Nanobody variants against an Asp23 family protein

The target is an Asp23 family protein from Actinomycetes, or possibly one domain of it.

Target sequence: MTAPDLPTGTDVPTQSYGGEGTAAPDGTTADVVAAAVLAVPGVTGLHGGAFGEVGTYLPGRRVSGVRLGASTQVHVTVAMGSDVLAVAGQVRDTVSTLLGGPVEVVVEDITPTTPR

Starting nanobody sequence, numbered sequentially like the target: QLQLVESGGGLVQAGGSMRLSCAASGSLPNYIDGWHRQAPGKQRELVAAIRDGAHAYDDSVKGRFTISRDNTKNTVYLQMNSLKVEDTAVYYCARLDLGRGGKFYWGQGTQVTVSS

Predicted structure:
């Protein structure tokens, strides 16, 4: 429940608070962006910045590595051996197509290819 | 090859309701469905997206539009209530293939015109 207008909004169609992580989370634009980014070949994860400063805060949780606004900022880790510029370019193009606006992509680290 | 076909558009008075449908002629193991719109002279923008267990809405339609999916019909819907003149646009169904590096599939679009 939702909704941000007046300070006492009880938004909701969904009902858990505090234990919100036990129910299926509401989808948000940040979640959709994160799923799209993680699908790009060569991306091994989202990265919250060196001090955890990059993310989108949601009720009871946070989406790391995605910051929404006038432009969208996406911070990723990339698989060792990937063409880093090509991976970053594909992330930018995917998110820009998804949202219809400008996107900044930052590669924070190179990681071994652990996931499939 | 996956094809998406929108239906349900047309002319409606402000304050009215309309339901769009998007039938898909194929399946993907992992994907995001969405509705996007393009008003005259503007860029195409996300309206709503749905992924199993999650959904997202642009702020301009929150509370008025509802995205839903019927997996048995491989069809995604957009219920639009309390329509405004500024909702006038061509509405496009989209599916983002999460298993093929972020490839988008688009429908041909359906016109929605909201008259005052």
């Amino acid at each position: 429940m939702t909704a941000p207008d007046l300070p006492t909004g009880t938004d909701v169609p969904t009902q858990s608070y505090g234990g919100e992580g036990t129910a299926a989370p509401d989808g948000t634009t940040a979640d959709v962006v994160a799923a799209a980014v993680l699908a790009v070949p060569g991306v091994t994860g989202l990265h919250g910045g060196a001090f955890g400063e990059v993310g989108t805060y949601l009720p009871g949780r946070r989406v790391s590595g995605v910051r929404l606004g006038a432009s969208t900022q996406v911070h990723v880790t990339v698989a060792m051996g990937s063409d880093v510029l090509a991976v970053a370019g594909q992330v930018r193009d995917t998110v820009s197509t998804l949202l219809g606006g400008p996107v900044e992509v930052v590669v924070e680290d190179i990681t071994p290819t652990t996931p499939r | 090859q996956l094809q998406l076909v929108e239906s349900g558009g047309g002319l409606v008075q402000a304050g009215g309701s309309m339901r769009l449908s998007c039938a898909a002629s194929g399946s993907l193991p992992n994907y995001i469905d969405g509705w996007h719109r393009q008003a005259p002279g503007k860029q195409r923008e996300l309206v709503a997206a749905i992924r199993d267990g999650a959904h997202a809405y642009d702020d301009s339609v929150k509370g008025r539009f509802t995205i839903s999916r019927d997996n048995t019909k491989n069809t995604v819907y957009l219920q639009m209530n309390s329509l405004k003149v500024e909702d006038t646009a061509v509405y496009y169904c989209a599916r983002l293939d999460l298993g093929r590096g972020g490839k988008f599939y688009w429908g041909q679009g359906t016109q929605v015109t909201v008259s005052s």

All structures and binding outcomes here are computed predictions, not measurements.

Q: In round 1, is changing the binder's phenylalanine 104 to histidine harmful or helpful?

A: Very harmful, by prediction. In the starting design, Phe104 of CDR3 rests against the target's helical Thr94, Thr97 and Leu98. With histidine, no reliable complex emerges, suggesting that this patch needs a larger, less polar ring. The starting design remains the incumbent, the best so far and the basis for the next round.

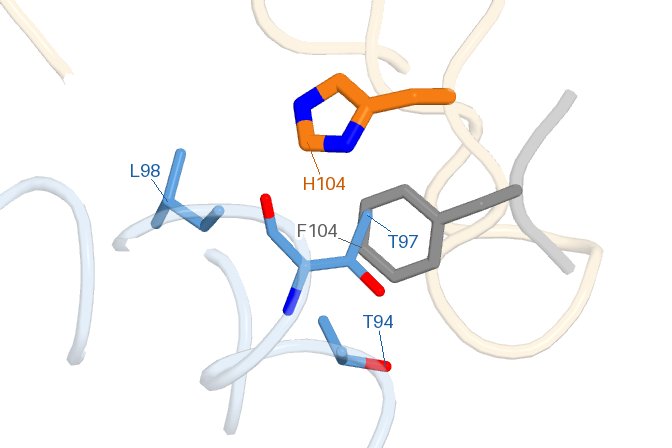
Phenylalanine 104 to histidine, with the old side chain gray, the new one orange, and target Thr94, Thr97 and Leu98 blue. Each close-up shows one of several predicted models, with close polar atoms joined by dashes; the description keeps to bonds found in a majority of the models.

Q: For round 2, should I prioritize glycine 102 to valine when choosing binders to make?

A: Yes; predicted binding rises, and this variant becomes the incumbent. Gly102 of CDR3 only grazes target Thr94, whereas valine settles against target Ala39, Val40 and Thr94, probably filling space that glycine leaves empty. As the pose shifts, the binder's His55 backbone gains a hydrogen bond to target Thr28 and its Lys62 meets target Asp26, while its Leu96 leaves target Ala36.

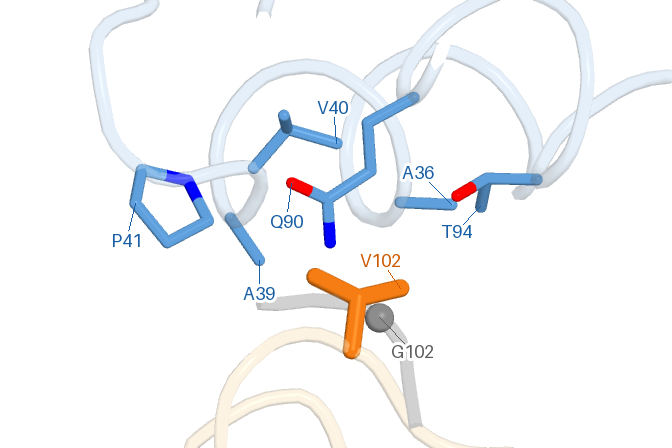
Glycine 102 to valine, with target Ala36, Ala39, Val40, Pro41, Gln90 and Thr94.

Q: With isoleucine 32 to leucine and glycine 101 to proline in round 3, would the binder hold on more firmly?

A: No, less firmly, as modelled. Binder Leu32 keeps isoleucine's contact with target Val32, but Pro101 loses glycine's backbone hydrogen bond to target Gln90 and merely brushes target Pro41. The pose shifts. Proline's rigid backbone may suit this loop poorly, though neither replacement is tested alone.

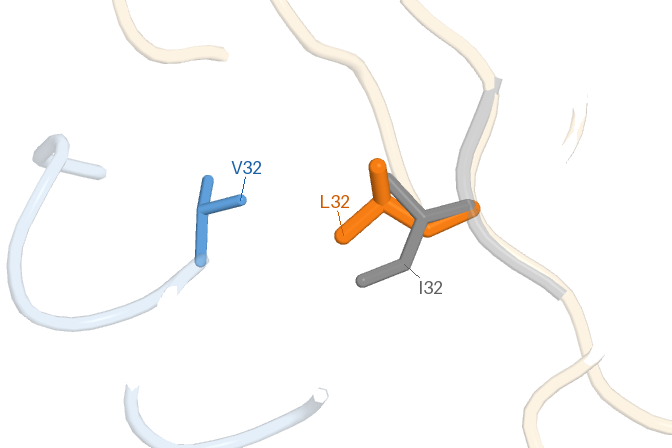
Isoleucine 32 to leucine, overlaid in the new pose, with target Val32.

Q: How does round 4, alanine 49 to valine plus phenylalanine 104 to leucine, fare against the incumbent?

A: It is predicted to fare far worse. Binder Ala49 normally touches target Val32, and Phe104 covers target Thr94, Thr97 and Leu98. The variant cannot be placed with confidence. Crowding at position 49 and loss of the aromatic ring are both plausible causes.

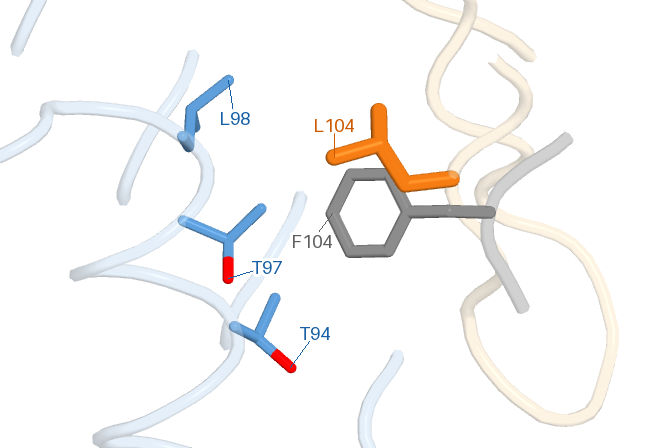
Phenylalanine 104 to leucine, with target Thr94, Thr97 and Leu98.

Q: In round 5, is alanine 56 to proline with valine 102 to isoleucine harmful or helpful?

A: Very harmful, the prediction suggests. The binder adopts a different pose. Its Pro56 finds no steady partner, where alanine lay against target Thr28 and Thr29, and its Ile102 keeps target Ala39 and Val40 but loses Thr94. Either replacement could drive the rearrangement.

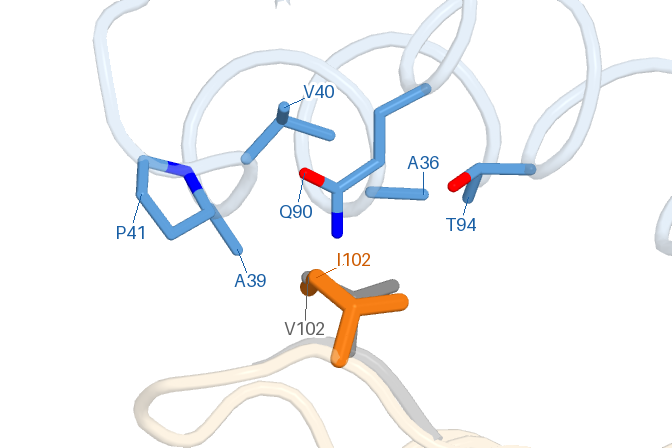
Valine 102 to isoleucine, overlaid in the new pose, with target Ala36, Ala39, Val40, Pro41, Gln90 and Thr94.

Q: Should I prioritize round 6, leucine 98 to tyrosine plus valine 102 to methionine?

A: No; expected binding falls sharply. In the incumbent, both binder residues touch target Ala39, and Val102 also reaches target Val40 and Thr94. The variant yields no trustworthy pose, so contacts cannot show which replacement is responsible.

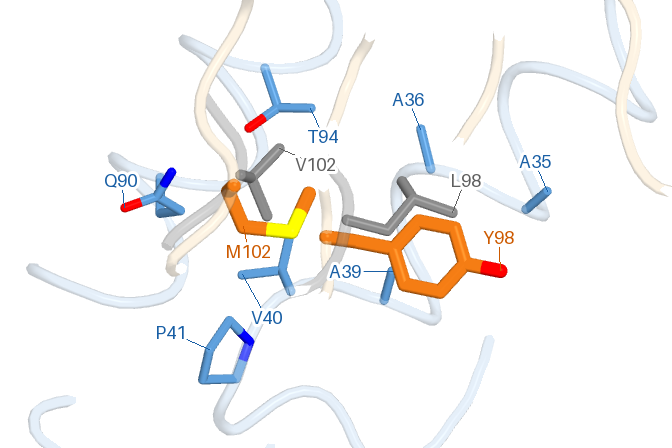
Leucine 98 to tyrosine and valine 102 to methionine, with target Ala35, Ala36, Ala39, Val40, Pro41, Gln90 and Thr94.

Q: Would histidine 55 to glutamine and alanine 56 to leucine, in round 7, give a firmer hold?

A: No, the predicted hold is weaker. Binder Gln55 only skims target Thr28, losing the backbone hydrogen bond, while Leu56 meets target Thr29 and Val32 instead of Thr28 and Thr29. The pose shifts, and binder Lys62 leaves target Asp26. The bulkier leucine may displace CDR2, though glutamine could contribute.

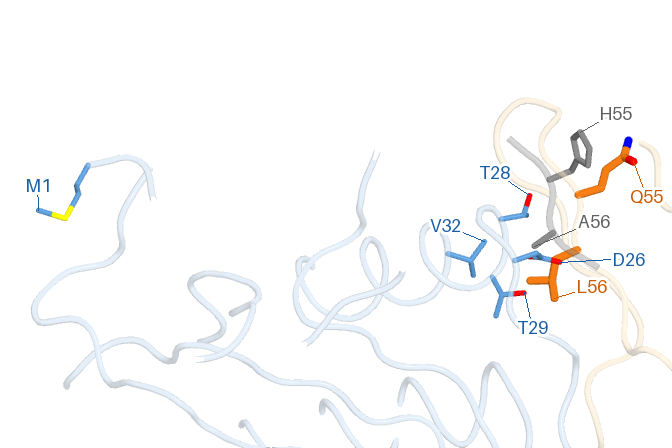
Histidine 55 to glutamine and alanine 56 to leucine, with target Met1, Asp26, Thr28, Thr29 and Val32.

Q: How does round 8, alanine 56 to leucine with phenylalanine 104 to asparagine, compare with the incumbent?

A: Its computed binding is far worse. No dependable pose remains to inspect. Small, polar asparagine seems a poor substitute for the ring covering target Thr94, Thr97 and Leu98, and leucine may add strain near target Thr28 and Thr29.

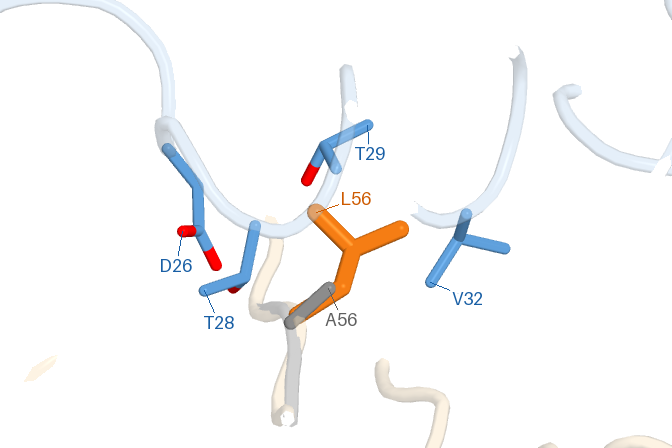
Alanine 56 to leucine, overlaid in the earlier pose, with target Asp26, Thr28, Thr29 and Val32.

Q: In round 9, does isoleucine 32 to valine with leucine 98 to methionine harm or help?

A: It harms predicted binding greatly. The binder's Ile32 ordinarily contacts target Val32, and its Leu98 contacts target Ala39, but the variant's placement is uncertain. Both replacements stay hydrophobic, which suggests that shape matters at one or both sites.

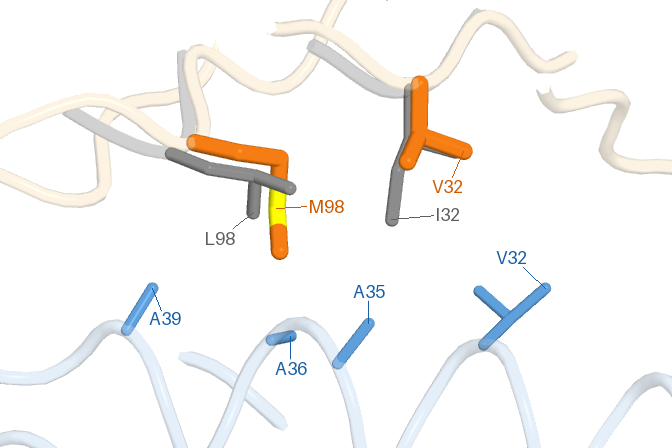
Isoleucine 32 to valine and leucine 98 to methionine, overlaid in the earlier pose, with target Val32, Ala35, Ala36 and Ala39.

Q: Does round 10, alanine 56 to tyrosine plus leucine 98 to methionine, deserve priority?

A: No; modelled binding drops steeply. Again there is no convincing pose. Tyrosine may be too large for alanine's place against target Thr28 and Thr29, but methionine 98 is shared with the previous round and is also suspect.

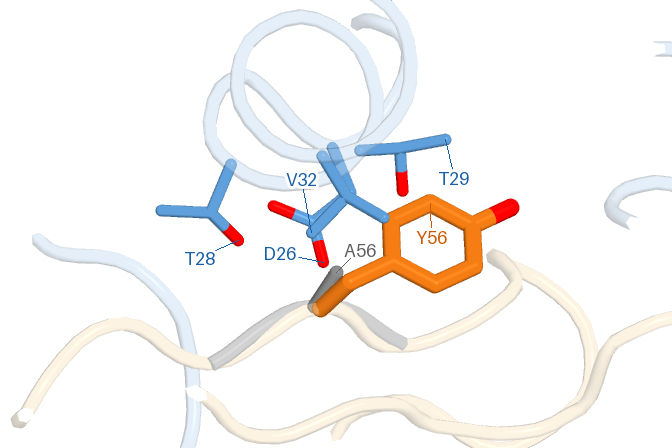
Alanine 56 to tyrosine, overlaid in the earlier pose, with target Asp26, Thr28, Thr29 and Val32.

Q: With valine 102 to isoleucine alone in round 11, would the binder grip more firmly?

A: No, less firmly, by prediction. Isoleucine still touches target Ala39, Val40 and Thr94, but the pose shifts. Binder His36 leaves target Leu98, and binder Ala56 leaves target Thr29. The binder's His55 backbone trades its hydrogen bond from target Thr28 to Gly27, and its Leu98 gains target Ala36. An extra carbon on a stiff, branched side chain may be hard to seat without disturbing contacts elsewhere.

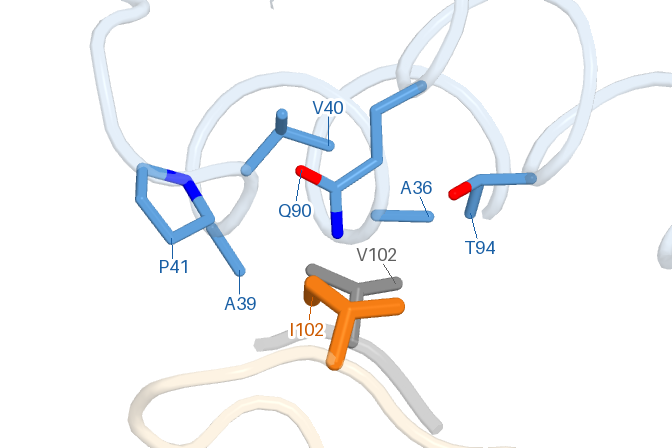
Valine 102 to isoleucine, overlaid in the new pose, with target Ala36, Ala39, Val40, Pro41, Gln90 and Thr94.

Q: How does histidine 55 to serine with valine 102 to glutamine fare in round 12?

A: Far worse than the incumbent, as computed. Without a credible pose, neither the backbone bond to target Thr28 nor the packing on target Ala39, Val40 and Thr94 can be confirmed. Glutamine's amide may suit that largely nonpolar patch poorly, though serine's share is unknown.

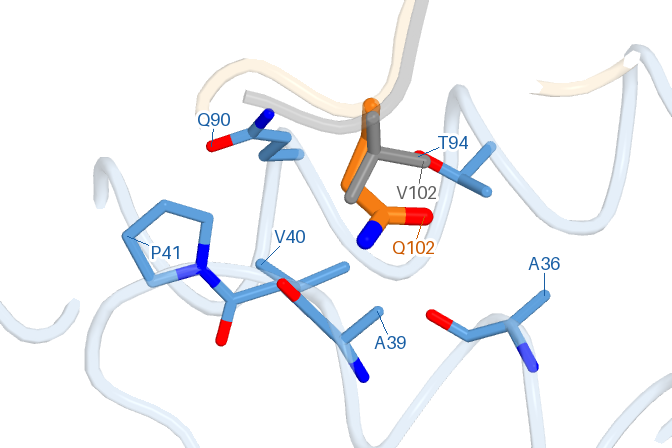
Valine 102 to glutamine, overlaid in the earlier pose, with target Ala36, Ala39, Val40, Pro41, Gln90 and Thr94.

Q: In round 13, is tyrosine 57 to phenylalanine with valine 102 to asparagine harmful or helpful?

A: Very harmful, as modelled. Binder Asn102 hydrogen-bonds to target Thr94 and the backbone of target Ala36, but loses target Val40. In a shifted pose, binder position 57 exchanges a backbone hydrogen bond to target Asp26 for contact with target Tyr17 and Gly18, and binder Ile50 and Asp52 reach target Gln15. New contacts evidently need not mean a better design.

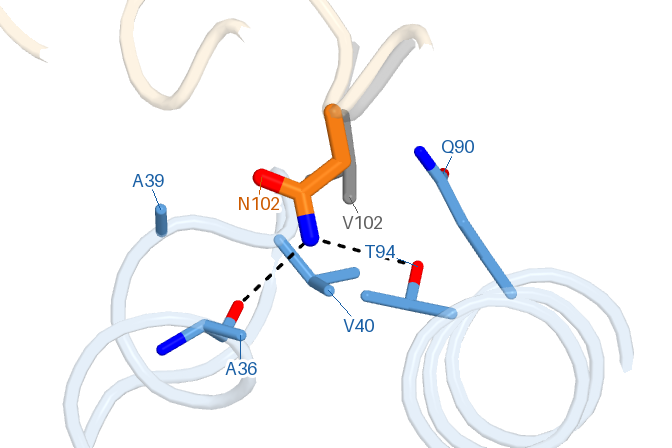
Valine 102 to asparagine, overlaid in the new pose, with target Ala36, Ala39, Val40, Gln90 and Thr94.

Q: Should I prioritize round 14, glycine 101 to leucine plus valine 102 to isoleucine?

A: No; predicted binding falls. Binder Leu101 loses the backbone hydrogen bond to target Gln90 and gains no lasting contact, while Ile102 keeps valine's partners. The pose shifts, separating binder His36 from target Leu98 and binder Lys62 from target Asp26. Isoleucine is unfavorable alone, so leucine's effect is unclear.

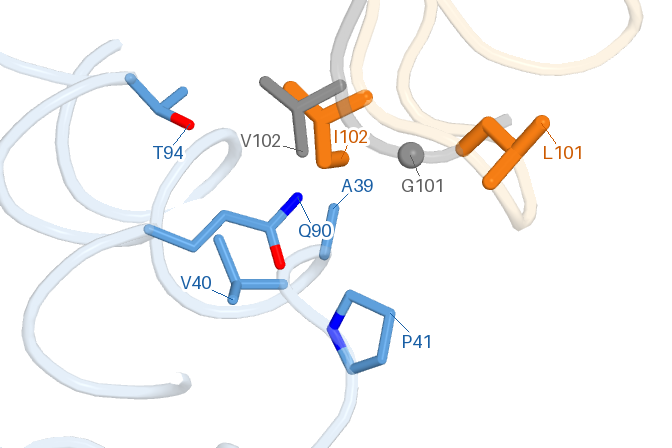
Glycine 101 to leucine and valine 102 to isoleucine, overlaid in the new pose, with target Ala39, Val40, Pro41, Gln90 and Thr94.

Q: Would arginine 51 to phenylalanine and arginine 100 to serine, in round 15, make the binder hold more firmly?

A: Yes, a firmer hold is predicted, and both join Val102 in the new incumbent. Arg51 of CDR2 hardly reaches target Ala35, whereas phenylalanine lies against it. Binder position 100 has no steady contact before or after. A nonpolar ring covering alanine's methyl group is a plausible explanation, but the two replacements are not tested separately.

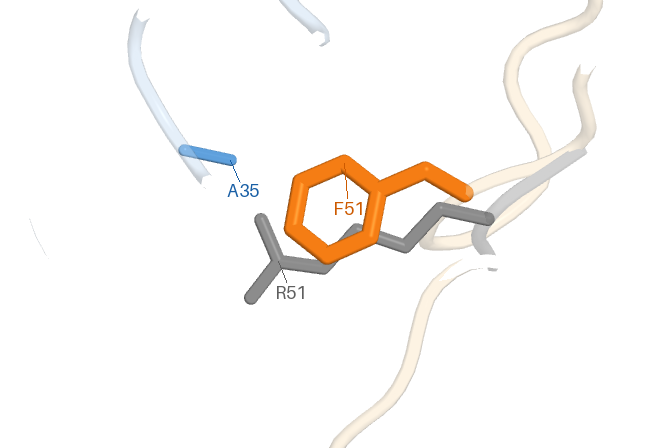
Arginine 51 to phenylalanine, overlaid in the new pose, with target Ala35.

Q: How does round 16, isoleucine 32 to tryptophan with tyrosine 57 to histidine, fare against the incumbent?

A: It is expected to fare far worse. Binder Trp32 keeps target Val32 and adds target Leu98, while His57 grazes target Thr29, where this incumbent's tyrosine has no steady contact. The pose shifts, and binder His36 switches from packing against target Leu98 to hydrogen-bonding with its backbone. These contacts do not clearly explain so large a loss.

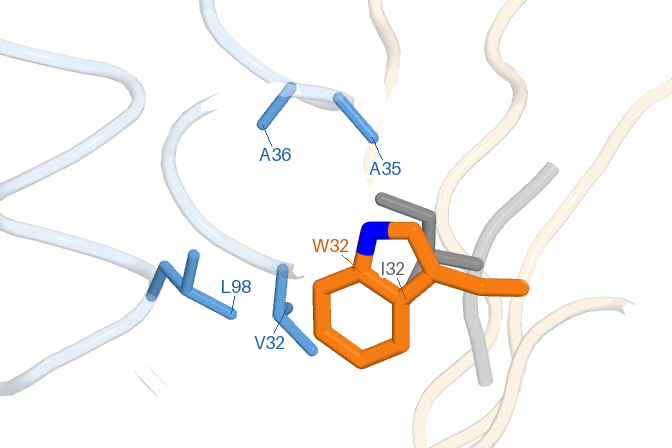
Isoleucine 32 to tryptophan, with target Val32, Ala35, Ala36 and Leu98.

Q: In round 17, is phenylalanine 51 to tyrosine with valine 102 to methionine harmful or helpful?

A: Helpful, by prediction, and this variant becomes the incumbent. Binder Tyr51 stays on target Ala35, while Met102 keeps target Ala39 and Val40 and trades Thr94 for Gln90. Binder Ile32 gains target Ala36, and binder Ala56 leaves target Thr28 and takes over target Val32 from binder Ala49. Flexible methionine may fit where isoleucine is awkward, although tyrosine may share the credit. Round 6 also contains Met102, so suspicion there moves toward binder Tyr98.

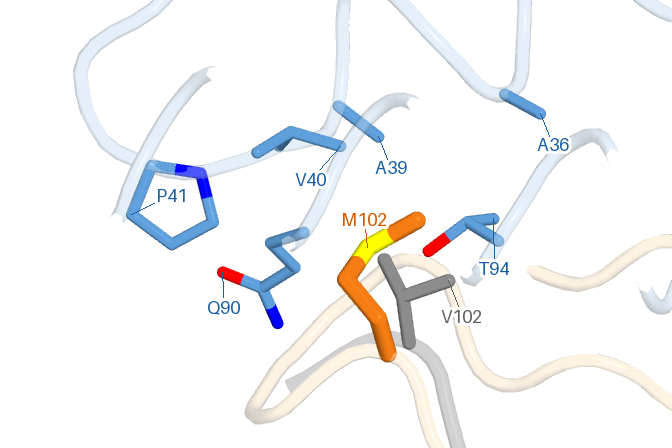
Valine 102 to methionine, with target Ala36, Ala39, Val40, Pro41, Gln90 and Thr94.

Q: Should I prioritize round 18, tyrosine 51 to methionine plus leucine 98 to tyrosine?

A: No; computed binding falls sharply. Binder Met51 touches target Val32 as well as Ala35, but binder Tyr98 keeps only target Ala39, losing Ala36. The backbone hydrogen bond between binder Leu46 and target Leu99 also disappears. Together with round 6, this suggests that tyrosine fits position 98 poorly, though it is never isolated.

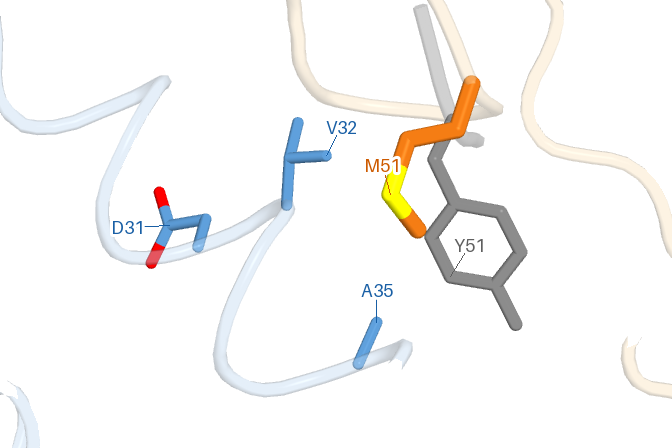
Tyrosine 51 to methionine, with target Asp31, Val32 and Ala35.

The best design overall comes from round 17 and is predicted to bind far better than the start. It carries arginine 51 to tyrosine, arginine 100 to serine and glycine 102 to methionine.

Its sequence: QLQLVESGGGLVQAGGSMRLSCAASGSLPNYIDGWHRQAPGKQRELVAAIYDGAHAYDDSVKGRFTISRDNTKNTVYLQMNSLKVEDTAVYYCARLDLGSGMKFYWGQGTQVTVSS

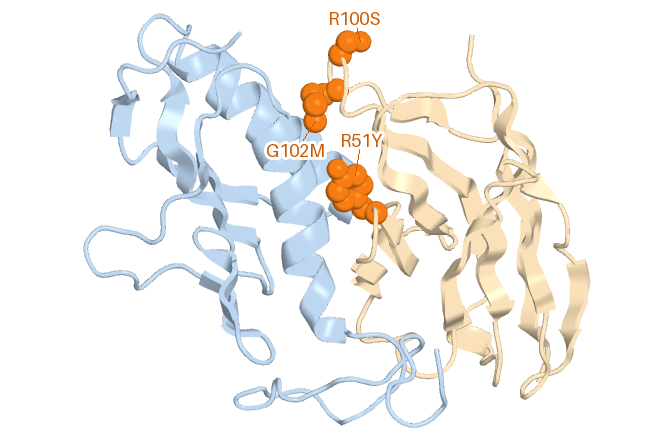
The whole final complex, with the target pale blue, the binder pale orange, and side chains that differ from the start as orange spheres.

The predictions favor a binder that covers the target's helices with well-fitted, largely nonpolar side chains. In CDR3, that means Phe104 on target Thr94, Thr97 and Leu98, leucine at position 98 on target Ala36 and Ala39, and methionine or valine at 102 on target Ala39 and Val40. In CDR1 and CDR2, they favor Ile32 on target Val32 and Ala36, an aromatic ring at 51 over target Ala35, and small Ala56 beside target Thr29 and Val32. Hydrogen bonds from binder His36 to the target's Leu98 backbone, and from the binder's Leu46 and His55 backbones to target Leu99 and Thr28 respectively, support this confidently modelled interface.

The predictions disfavor histidine at binder position 104 and glycine or isoleucine at 102. Less certainly, because the evidence comes from paired replacements, they also disfavor leucine or asparagine at 104, polar amides at 102, proline or bulky residues at 56 and 101, and departures from the binder's Ile32 and Leu98.